The target was the peptidoglycan-binding protein LysM from Flavobacteriales.

Target sequence: MIKKWTYFLGLALFIATVSSGFKAKEEKQFGRIEGFHLAEDEITNYSVPTIDETAKVINFNFPFTGKSYIGFKQAIGIKESQGLYKLVNRYGYMGKYQFGKSTLRALGIYNTANFLNNPGLQERAFKALLCKNKWELKREIDKFDGKIIKGVKITESGLLAAAHLAGANSVKSFLRTNGSKGYKDGFGTSLKSYIRKFGGYDTSAIIAHPEPKVRLN

Starting minibinder sequence: MTDEEKLEALVQITRVFTDAAELVILDLRQLEGQGNFSEENRQELIREYFEDAVQESRPIVRKMKERSEKQ

Co-folded model of the target and the binder:
Amino acid sequence: MIKKWTYFLGLALFIATVSSGFKAKEEKQFGRIEGFHLAEDEITNYSVPTIDETAKVINFNFPFTGKSYIGFKQAIGIKESQGLYKLVNRYGYMGKYQFGKSTLRALGIYNTANFLNNPGLQERAFKALLCKNKWELKREIDKFDGKIIKGVKITESGLLAAAHLAGANSVKSFLRTNGSKGYKDGFGTSLKSYIRKFGGYDTSAIIAHPEPKVRLN
Amino acid sequence: MTDEEKLEALVQITRVFTDAAELVILDLRQLEGQGNFSEENRQELIREYFEDAVQESRPIVRKMKERSEKQ
Repeated sequence: MIKKWTYFLGLALFIATVSSGFKAKEEKQFGRIEGFHLAEDEITNYSVPTIDETAKVINFNFPFTGKSYIGFKQAIGIKESQGLYKLVNRYGYMGKYQFGKSTLRALGIYNTANFLNNPGLQERAFKALLCKNKWELKREIDKFDGKIIKGVKITESGLLAAAHLAGANSVKSFLRTNGSKGYKDGFGTSLKSYIRKFGGYDTSAIIAHPEPKVRLN
Repeated sequence: MTDEEKLEALVQITRVFTDAAELVILDLRQLEGQGNFSEENRQELIREYFEDAVQESRPIVRKMKERSEKQ
């Protein structure tokens, strides 16, 4: 087992390398960020991941930390749209997280063309919807967290993902009926599969809010 | 709070920011394949990822302070 001090020292060195101005003087690098890119001759014999290996890090799993909130939102975005901010499906759902028009309106977002062209707005909208769903499901999360229903362990993140798929009321019905009431979308995705797939993430950073508003700019 | 618990909390905080950096880089690469987004849109996306990392780190810091006050 690798010592935790080794991870800390490696991470500190990584931050120091980036901070040393490795790419700092190029103003346009945000528009064409190739990632954290060390010169090839700087790290050739270490077990530290290369840039190409870093691009695959999204899928690795640590015991606890592989299930962070940032990992949760990326996993949802991949499932909903494969990360495509301009995607509109045949049912009219929009963006990386596949928002319905009524959901956007409930968040104060009326200009859907602007929404599709604004990745930052889509990220803020996703967080706001999680805040609203966490508030709507607060009682259910408190009551059912850690329980097993129809072979699926119930967790906060699983319920929030299911509410994103089917709405908070469908989640309440599933829990109230001990899993007898199911839900499938037009692509065959079940409520239970979402609870299982997206369970165990740390969503404690999401603050429940009954009427979240989204900054438009 | 034990030294091991302090190290674990620091590793968690560092992992949060590393994950944010790696994921925003991936998203920025994918934006090039989805059409031309403005430089302002890219800068806002970077900001959203790091704001999330800050918010995710706060409970970890709070738990470290609570355990330190208990001795």

All structures and effects on binding were computed by structure prediction, and none was measured.

## Variant 1

The binder substitutions were Tyr49Leu + Glu51Tyr + Asp52Tyr. Tyr49 had rested against target Ile70 and Lys73 and hydrogen-bonded to Gln74 and Lys96. Asp52 had touched target Tyr69 and Ile70 and formed salt bridges with Lys73 and Lys127, while Glu51 had only grazed target Arg215.

The variant ranked far worse than the starting design, which remained the running best. No reliable pose emerged. Losing the polar partners of three target lysines was a plausible cause, though no substitution was isolated.

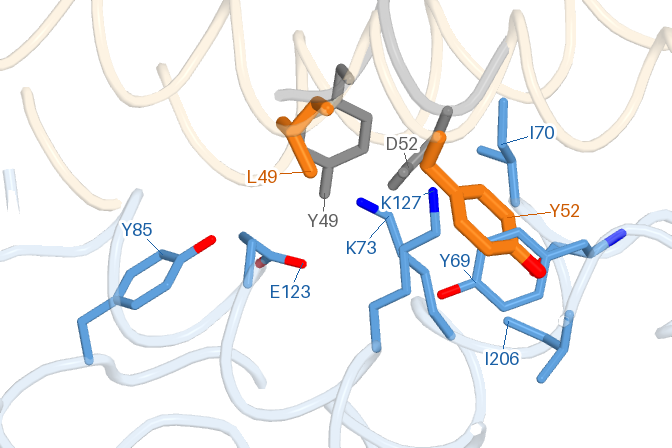
Asp52Tyr and Tyr49Leu laid onto the earlier pose, with old side chains gray, new ones orange and target residues, including Ile70, Lys73 and Lys127, blue. Each close-up shows one of several predicted models, with close polar atoms joined by dashes; only those that persist from model to model count as bonds in the text.

## Variant 2

Leu23Ser + Glu44Asp changed both binder helices. Leu23, in the first, had lain against target Ile70 and Gln74; Glu44, in the second, had formed a salt bridge with target Arg124.

The predicted effect was positive, and both were carried forward. In a shifted pose, Ser23 touched only target Gln74, and Asp44 paired with target Arg124 and Arg215. The added salt bridge may have helped, but the two contributions could not be separated.

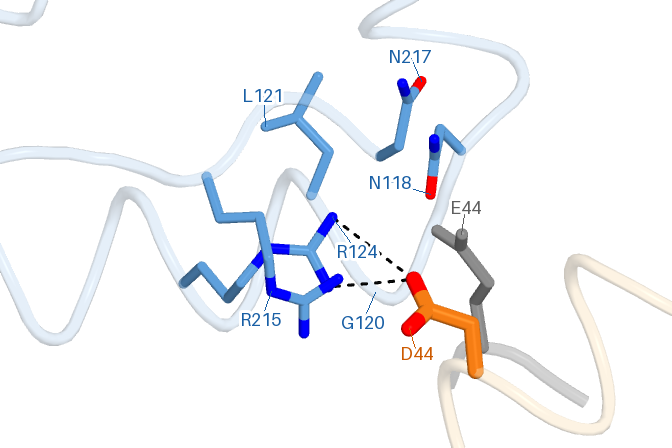
Glu44Asp beside target Arg124 and Arg215.

## Variant 3

Next came Asp19Glu + Gln34Glu. Asp19, in the first helix, had scarcely reached target Ser68 and Ile70. Loop residue Gln34 had touched target Leu84 and hydrogen-bonded to the backbone of Tyr85 and Lys86.

The pair was expected to enhance affinity and joined the running best. Glu19 hydrogen-bonded to target Ser68 and leaned on Ile70, probably thanks to its extra methylene. Glu34 kept the earlier contacts and added packing against target Tyr85, while the binder's Gly35 backbone bonded to target Lys86. Either site could have supplied the gain.

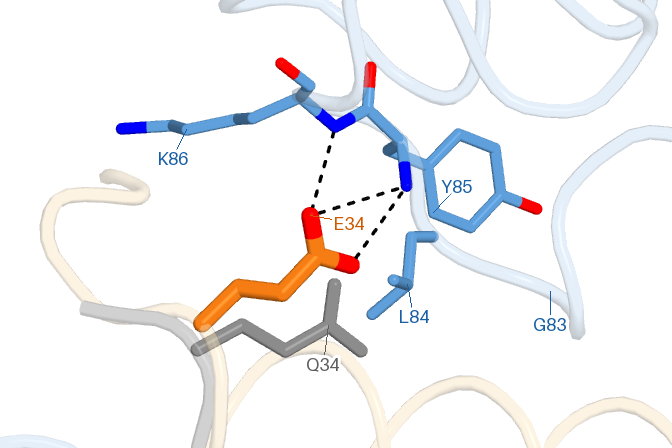
Gln34Glu with target Leu84, Tyr85 and Lys86.

## Variant 4

Asp27Ser removed a first-helix carboxylate that had hydrogen-bonded to target Gln74 and Tyr85 and paired with Lys96, close to the like-charged Glu123.

Predicted binding was essentially unchanged, and Asp27 stayed. Serine only brushed target Gln74 and Tyr85. Relief of repulsion, together with new contacts in and near the binder's loop, may have offset the lost bonds.

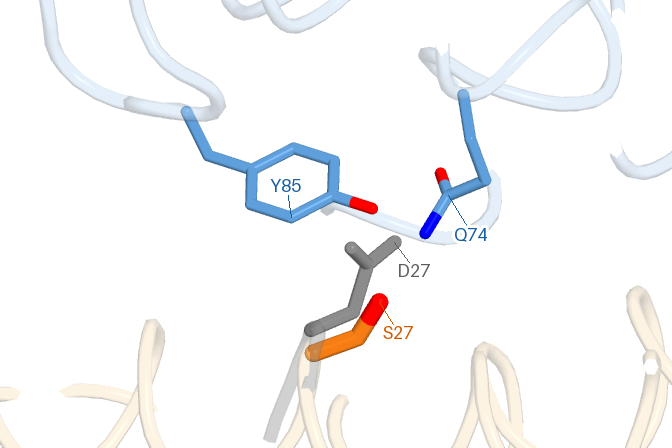
Asp27Ser near target Gln74 and Tyr85.

## Variant 5

This variant combined Phe37Tyr + Glu48Asn. Loop residue Phe37 had contacted target Lys86, Asn117 and Pro119. Glu48, in the second helix, had lain along target Gly120, Glu123 and Arg124, with salt bridges to Arg124 and Arg215.

The combination was computed to be strongly unfavorable and was dropped. Tyr37 kept the same neighbors, but Asn48 touched only target Arg124, and binder Leu45, Tyr49 and Asp52 each lost some packing. The shorter, neutral asparagine, unable to form salt bridges, seemed the likelier cause, although it was not tested alone.

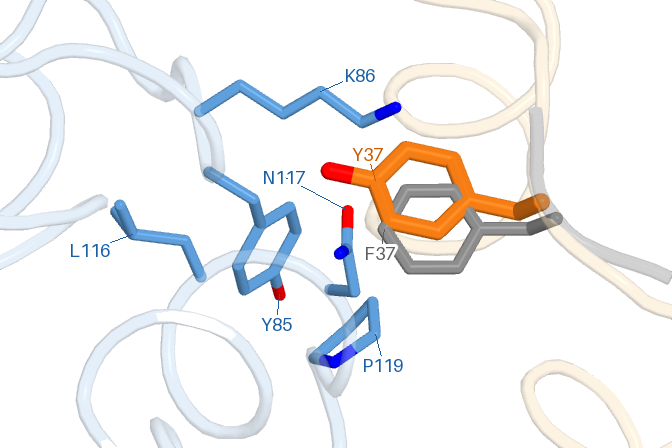
Phe37Tyr with target Lys86, Asn117 and Pro119.

## Variant 6

In Thr14Ile + Ala20Phe + Asp52Leu, the two first-helix residues had only skimmed target Phe8 and Ile70, respectively. Asp52 had bridged target Lys73 and Lys127 while touching Tyr69 and Ile70.

The set was predicted to diminish binding and was not kept. Ile14 found no stable partner, and Phe20 still hardly met target Ile70. Leu52 lay against target Tyr69 and both lysines but could not complement their charge, a possible source of the loss.

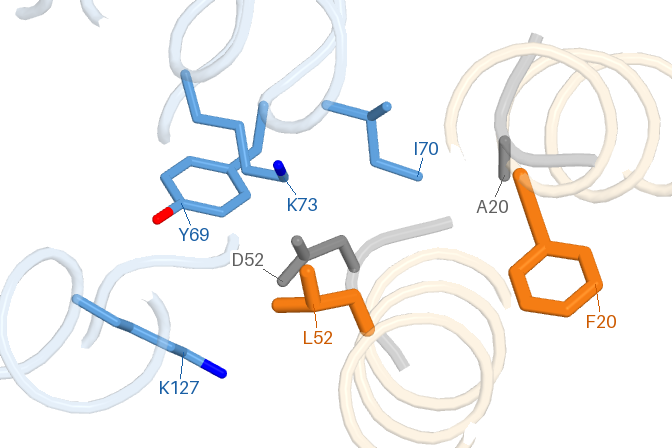
Asp52Leu and Ala20Phe with target Tyr69, Ile70, Lys73 and Lys127.

## Variant 7

Glu22Asp shortened a first-helix side chain in marginal contact with target Phe62.

It ranked about level with the running best and was not adopted. Asp22 made no lasting contact, suggesting that the position contributed little.

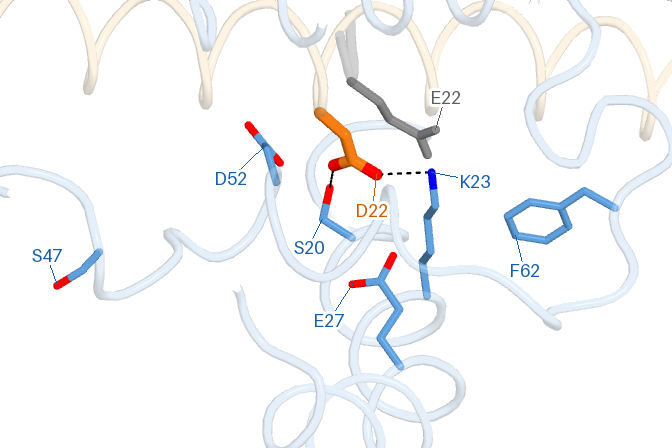
Glu22Asp with target residues including Lys23 and Phe62.

## Variant 8

Glu34Pro + Glu51Arg replaced two binder glutamates. Glu34 had packed against target Leu84 and Tyr85 and bonded to the backbone of Tyr85 and Lys86; Glu51 had grazed target Arg215.

The predicted effect was negative, so neither was kept. Pro34 lost steady contact, the binder's Gly35 bond to target Lys86 disappeared, and Arg51 put positive charge near target Arg215. Both a disturbed loop and repulsion could have contributed.

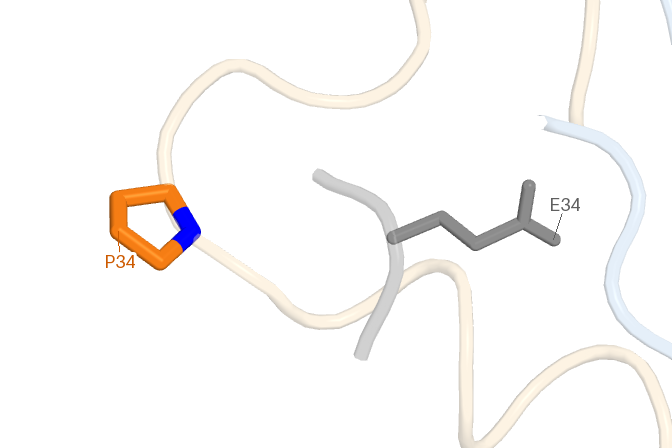
Glu34Pro, with no target residue close enough to draw.

## Variant 9

Glu34Lys + Glu48Pro altered the loop residue bonded to the target's Tyr85 and Lys86 backbone, and the helix residue paired with target Arg124 and Arg215.

This was expected to reduce affinity sharply and was discarded. The binder could not be placed with confidence, leaving only chemical inference: proline would remove the salt bridges and strain the helix, while lysine might repel target Lys86.

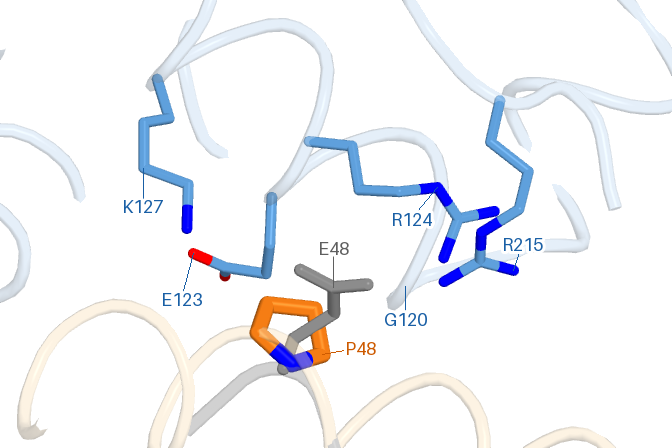
Glu48Pro laid onto the earlier pose beside target Glu123, Arg124 and Arg215.

## Variant 10

Lys6Ile changed a residue early in the first helix that had no consistent target contact.

The computed effect was neutral, and Lys6 remained. Isoleucine found no partner either, as might be expected outside the interface.

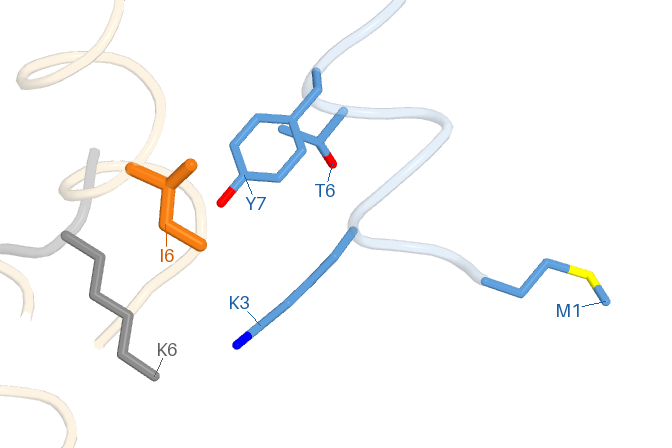
Lys6Ile with target Met1, Lys3, Thr6 and Tyr7.

## Variant 11

The substitutions were Asp27Glu + Leu31Glu + Asp44Glu. Asp27 had bonded to target Gln74, Tyr85 and Lys96, Leu31 had covered target Tyr85 and Pro119, and Asp44 had paired with target Arg124 and Arg215.

The variant ranked far worse and was set aside. Glu44 kept both salt bridges. Glu27 held target Lys96 and touched Tyr85 but lost its hydrogen bonds, and Glu31 lost steady contact altogether. A carboxylate probably suited the two target rings poorly, though its share of the loss was not isolated.

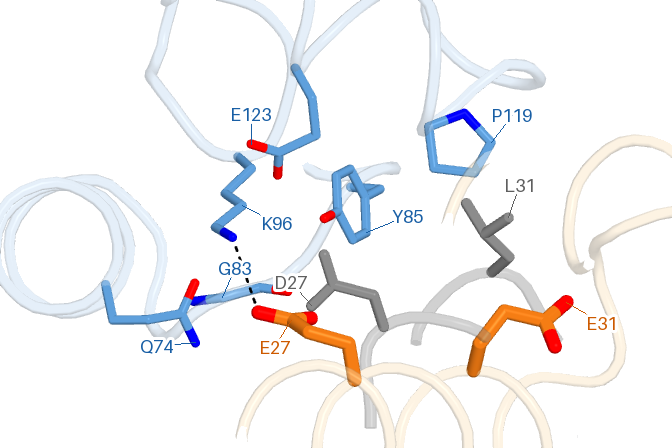
Asp27Glu and Leu31Glu with target Tyr85, Lys96 and Pro119.

## Variant 12

Glu56Met replaced a second-helix residue that had touched target Tyr69 and hydrogen-bonded to its backbone.

The substitution was predicted to boost binding and entered the running best. Met56 gave up the hydrogen bond but packed against both target Tyr69 and Ile70. A flexible, nonpolar side chain apparently suited this hydrophobic patch better than a charge that is costly to strip of water.

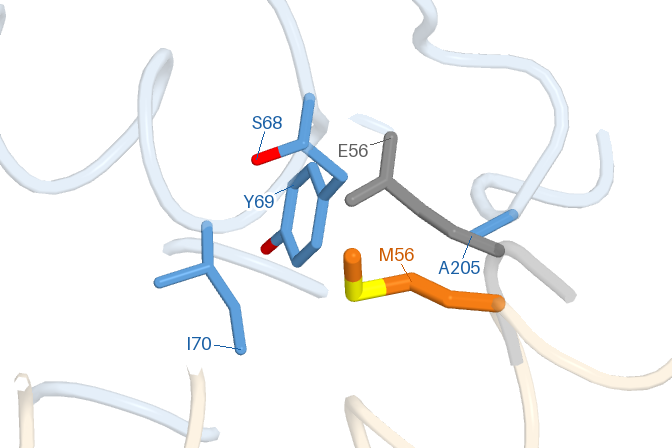
Glu56Met beside target Tyr69 and Ile70.

## Variant 13

Lys63Arg exchanged basic residues at a second-helix position with no stable target contact.

Expected affinity hardly moved, and the running best stood. Arg63 also failed to engage the target, which probably explained the indifference.

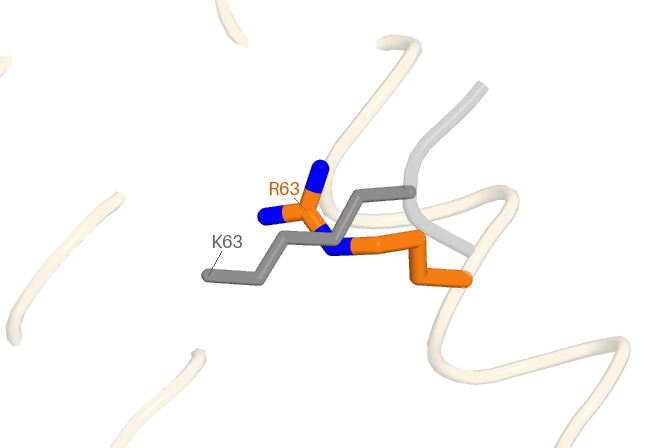
Lys63Arg, with no target residue near enough to show.

## Variant 14

Gln30Met + Glu34Ala + Gly35Ala spanned the end of the first helix and the loop. Gln30 had touched target Gly83, Glu34 had engaged target Leu84 through Lys86, and the Gly35 backbone had bonded to target Lys86.

The predicted effect was strongly negative, and none was retained. Met30 only skimmed target Gln82 through Leu84, Ala34 had no steady contact, and Ala35 touched target Lys86 without the hydrogen bond. Together, the nonpolar replacements seemed to undo the loop's polar attachment.

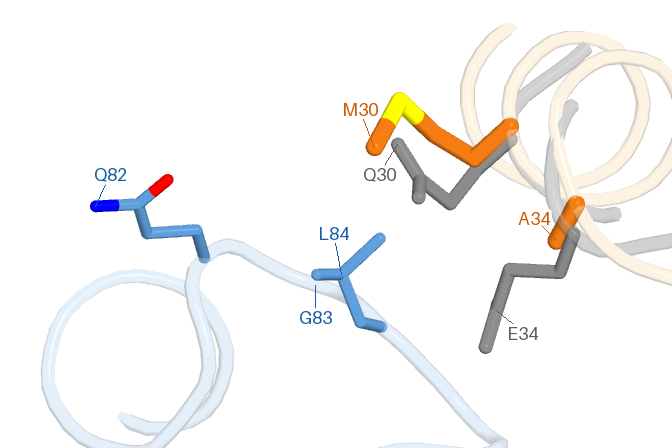
Gln30Met and Glu34Ala near target Gln82, Gly83 and Leu84.

## Variant 15

Arg58Met removed a second-helix charge that had no regular target partner.

The variant ranked about the same and was not carried forward. Met58 also stayed out of contact. Small changes elsewhere, including a bond from binder Gln55 to target Lys127, brought no net predicted gain.

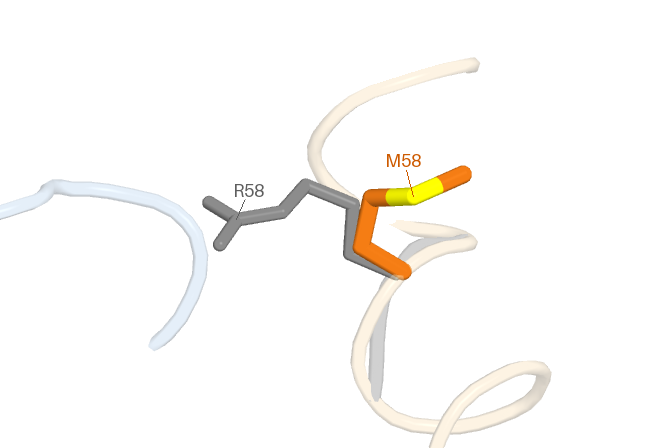
Arg58Met, with no target residue within drawing range.

## Variant 16

Arg15Ser + Ile25Gln + Leu31Phe all lay in the first helix. Arg15 had brushed target Phe64, Ile25 had no steady contact, and Leu31 had rested on target Tyr85 and Pro119.

The set was computed to be favorable and became the running best. Ser15 settled against target Phe64, Gln25 remained unengaged, and Phe31 kept leucine's partners. As the pose shifted, binder Gln30 gained hydrogen bonds to the backbone of target Gly83 and Tyr85, while binder Glu34 lost its bond to the latter. A smaller residue at 15 or an aromatic ring at 31 may have improved the fit, but neither was tested alone.

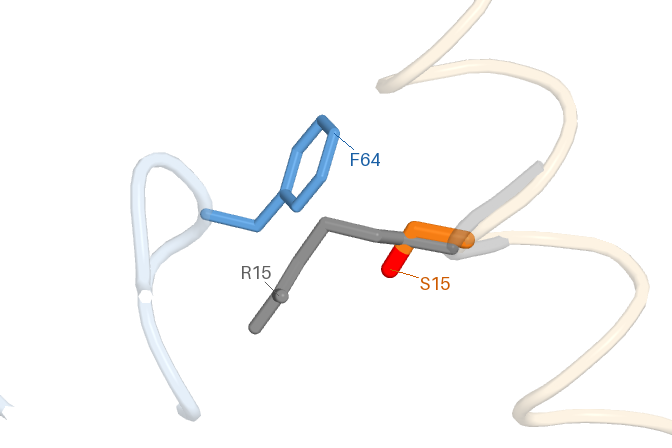
Arg15Ser beside target Phe64.

## Variant 17

Asp44Leu + Tyr49Met removed two polar groups from the second helix. Asp44 had paired with target Arg124 and Arg215. Tyr49 had contacted target Ile70, Lys73 and Glu123 and hydrogen-bonded to Gln74 and Lys96.

Binding was predicted to diminish greatly, and the pair was dropped. Leu44 had no stable contact, and Met49 touched only target Lys73. The lost salt bridges and hydrogen bonds, which neither replacement could supply, were the likely cause.

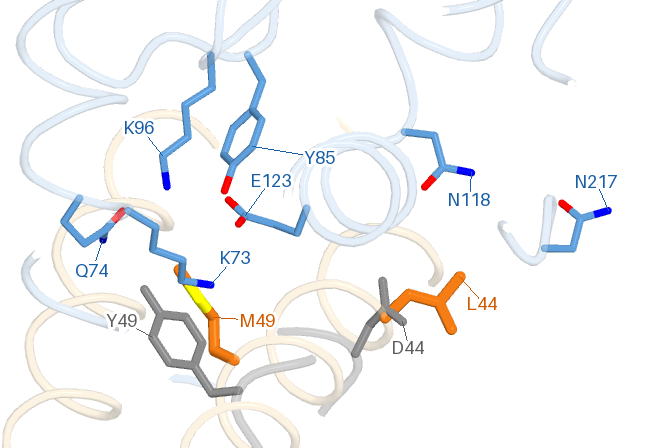
Tyr49Met and Asp44Leu with target Lys73, Gln74, Lys96 and Glu123.

## Variant 18

Arg29Asn changed a first-helix residue with no persistent target contact.

It ranked worse, so Arg29 stayed. Asn29 grazed target Tyr46, and binder Gln30 lost its bonds to the backbone of target Gly83 and Tyr85. The effect may have been indirect, since the position's own contacts did not explain it.

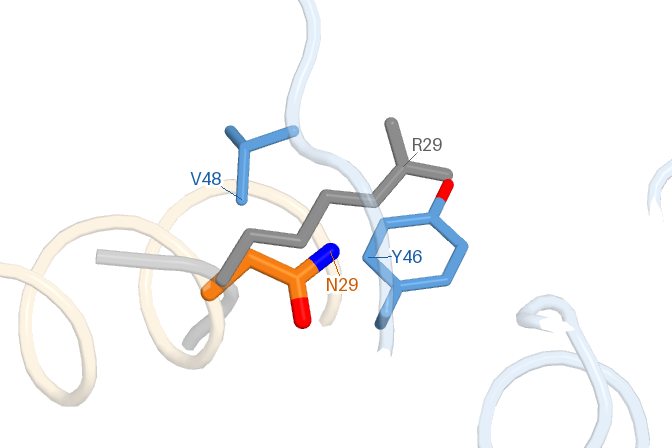
Arg29Asn near target Tyr46 and Val48.

## The best design

Variant 16 was the overall best and ranked far better than the start. It carried Arg15Ser + Asp19Glu + Leu23Ser + Ile25Gln + Leu31Phe + Gln34Glu + Glu44Asp + Glu56Met, and its interface was predicted with confidence.

Final sequence: MTDEEKLEALVQITSVFTEAAESVQLDLRQFEGEGNFSEENRQDLIREYFEDAVQMSRPIVRKMKERSEKQ

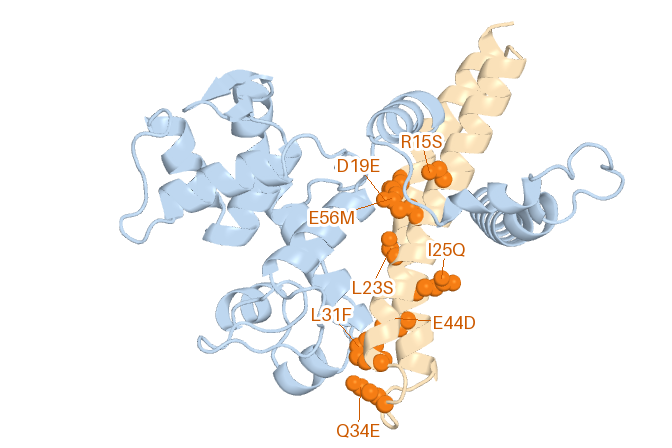
The final complex, with the target pale blue, the binder pale orange and side chains that differ from the start as orange spheres.

## What the predictions favored

The predictions favored an acidic face on the binder's second helix, with Asp44, Glu48 and Asp52 meeting target Arg124, Arg215, Lys127 and Lys73. Among them, binder Tyr49 provided both a ring for packing and a hydroxyl for target Gln74 and Lys96.

Hydrophobic side chains suited two patches. Binder Phe31, Phe37 and Leu45 gathered around target Tyr85 and Pro119, and binder Met56 covered target Tyr69 and Ile70. Met56 was the only gain traced to a single substitution. Polar side chains with reach completed the modelled interface: binder Glu19 to target Ser68, binder Gln30 to the backbone of target Gly83 and Tyr85, and binder Glu34 to target Lys86.

Single substitutions at binder positions 6, 22, 27, 58 and 63 made little predicted difference, whereas Arg29 was worth keeping despite its lack of contacts. On the evidence of combined substitutions, the changes to avoid were removing the acids at 44, 48 or 52, making Tyr49 aliphatic, placing an acid at 31, and stripping the loop around 34 of its hydrogen bonds.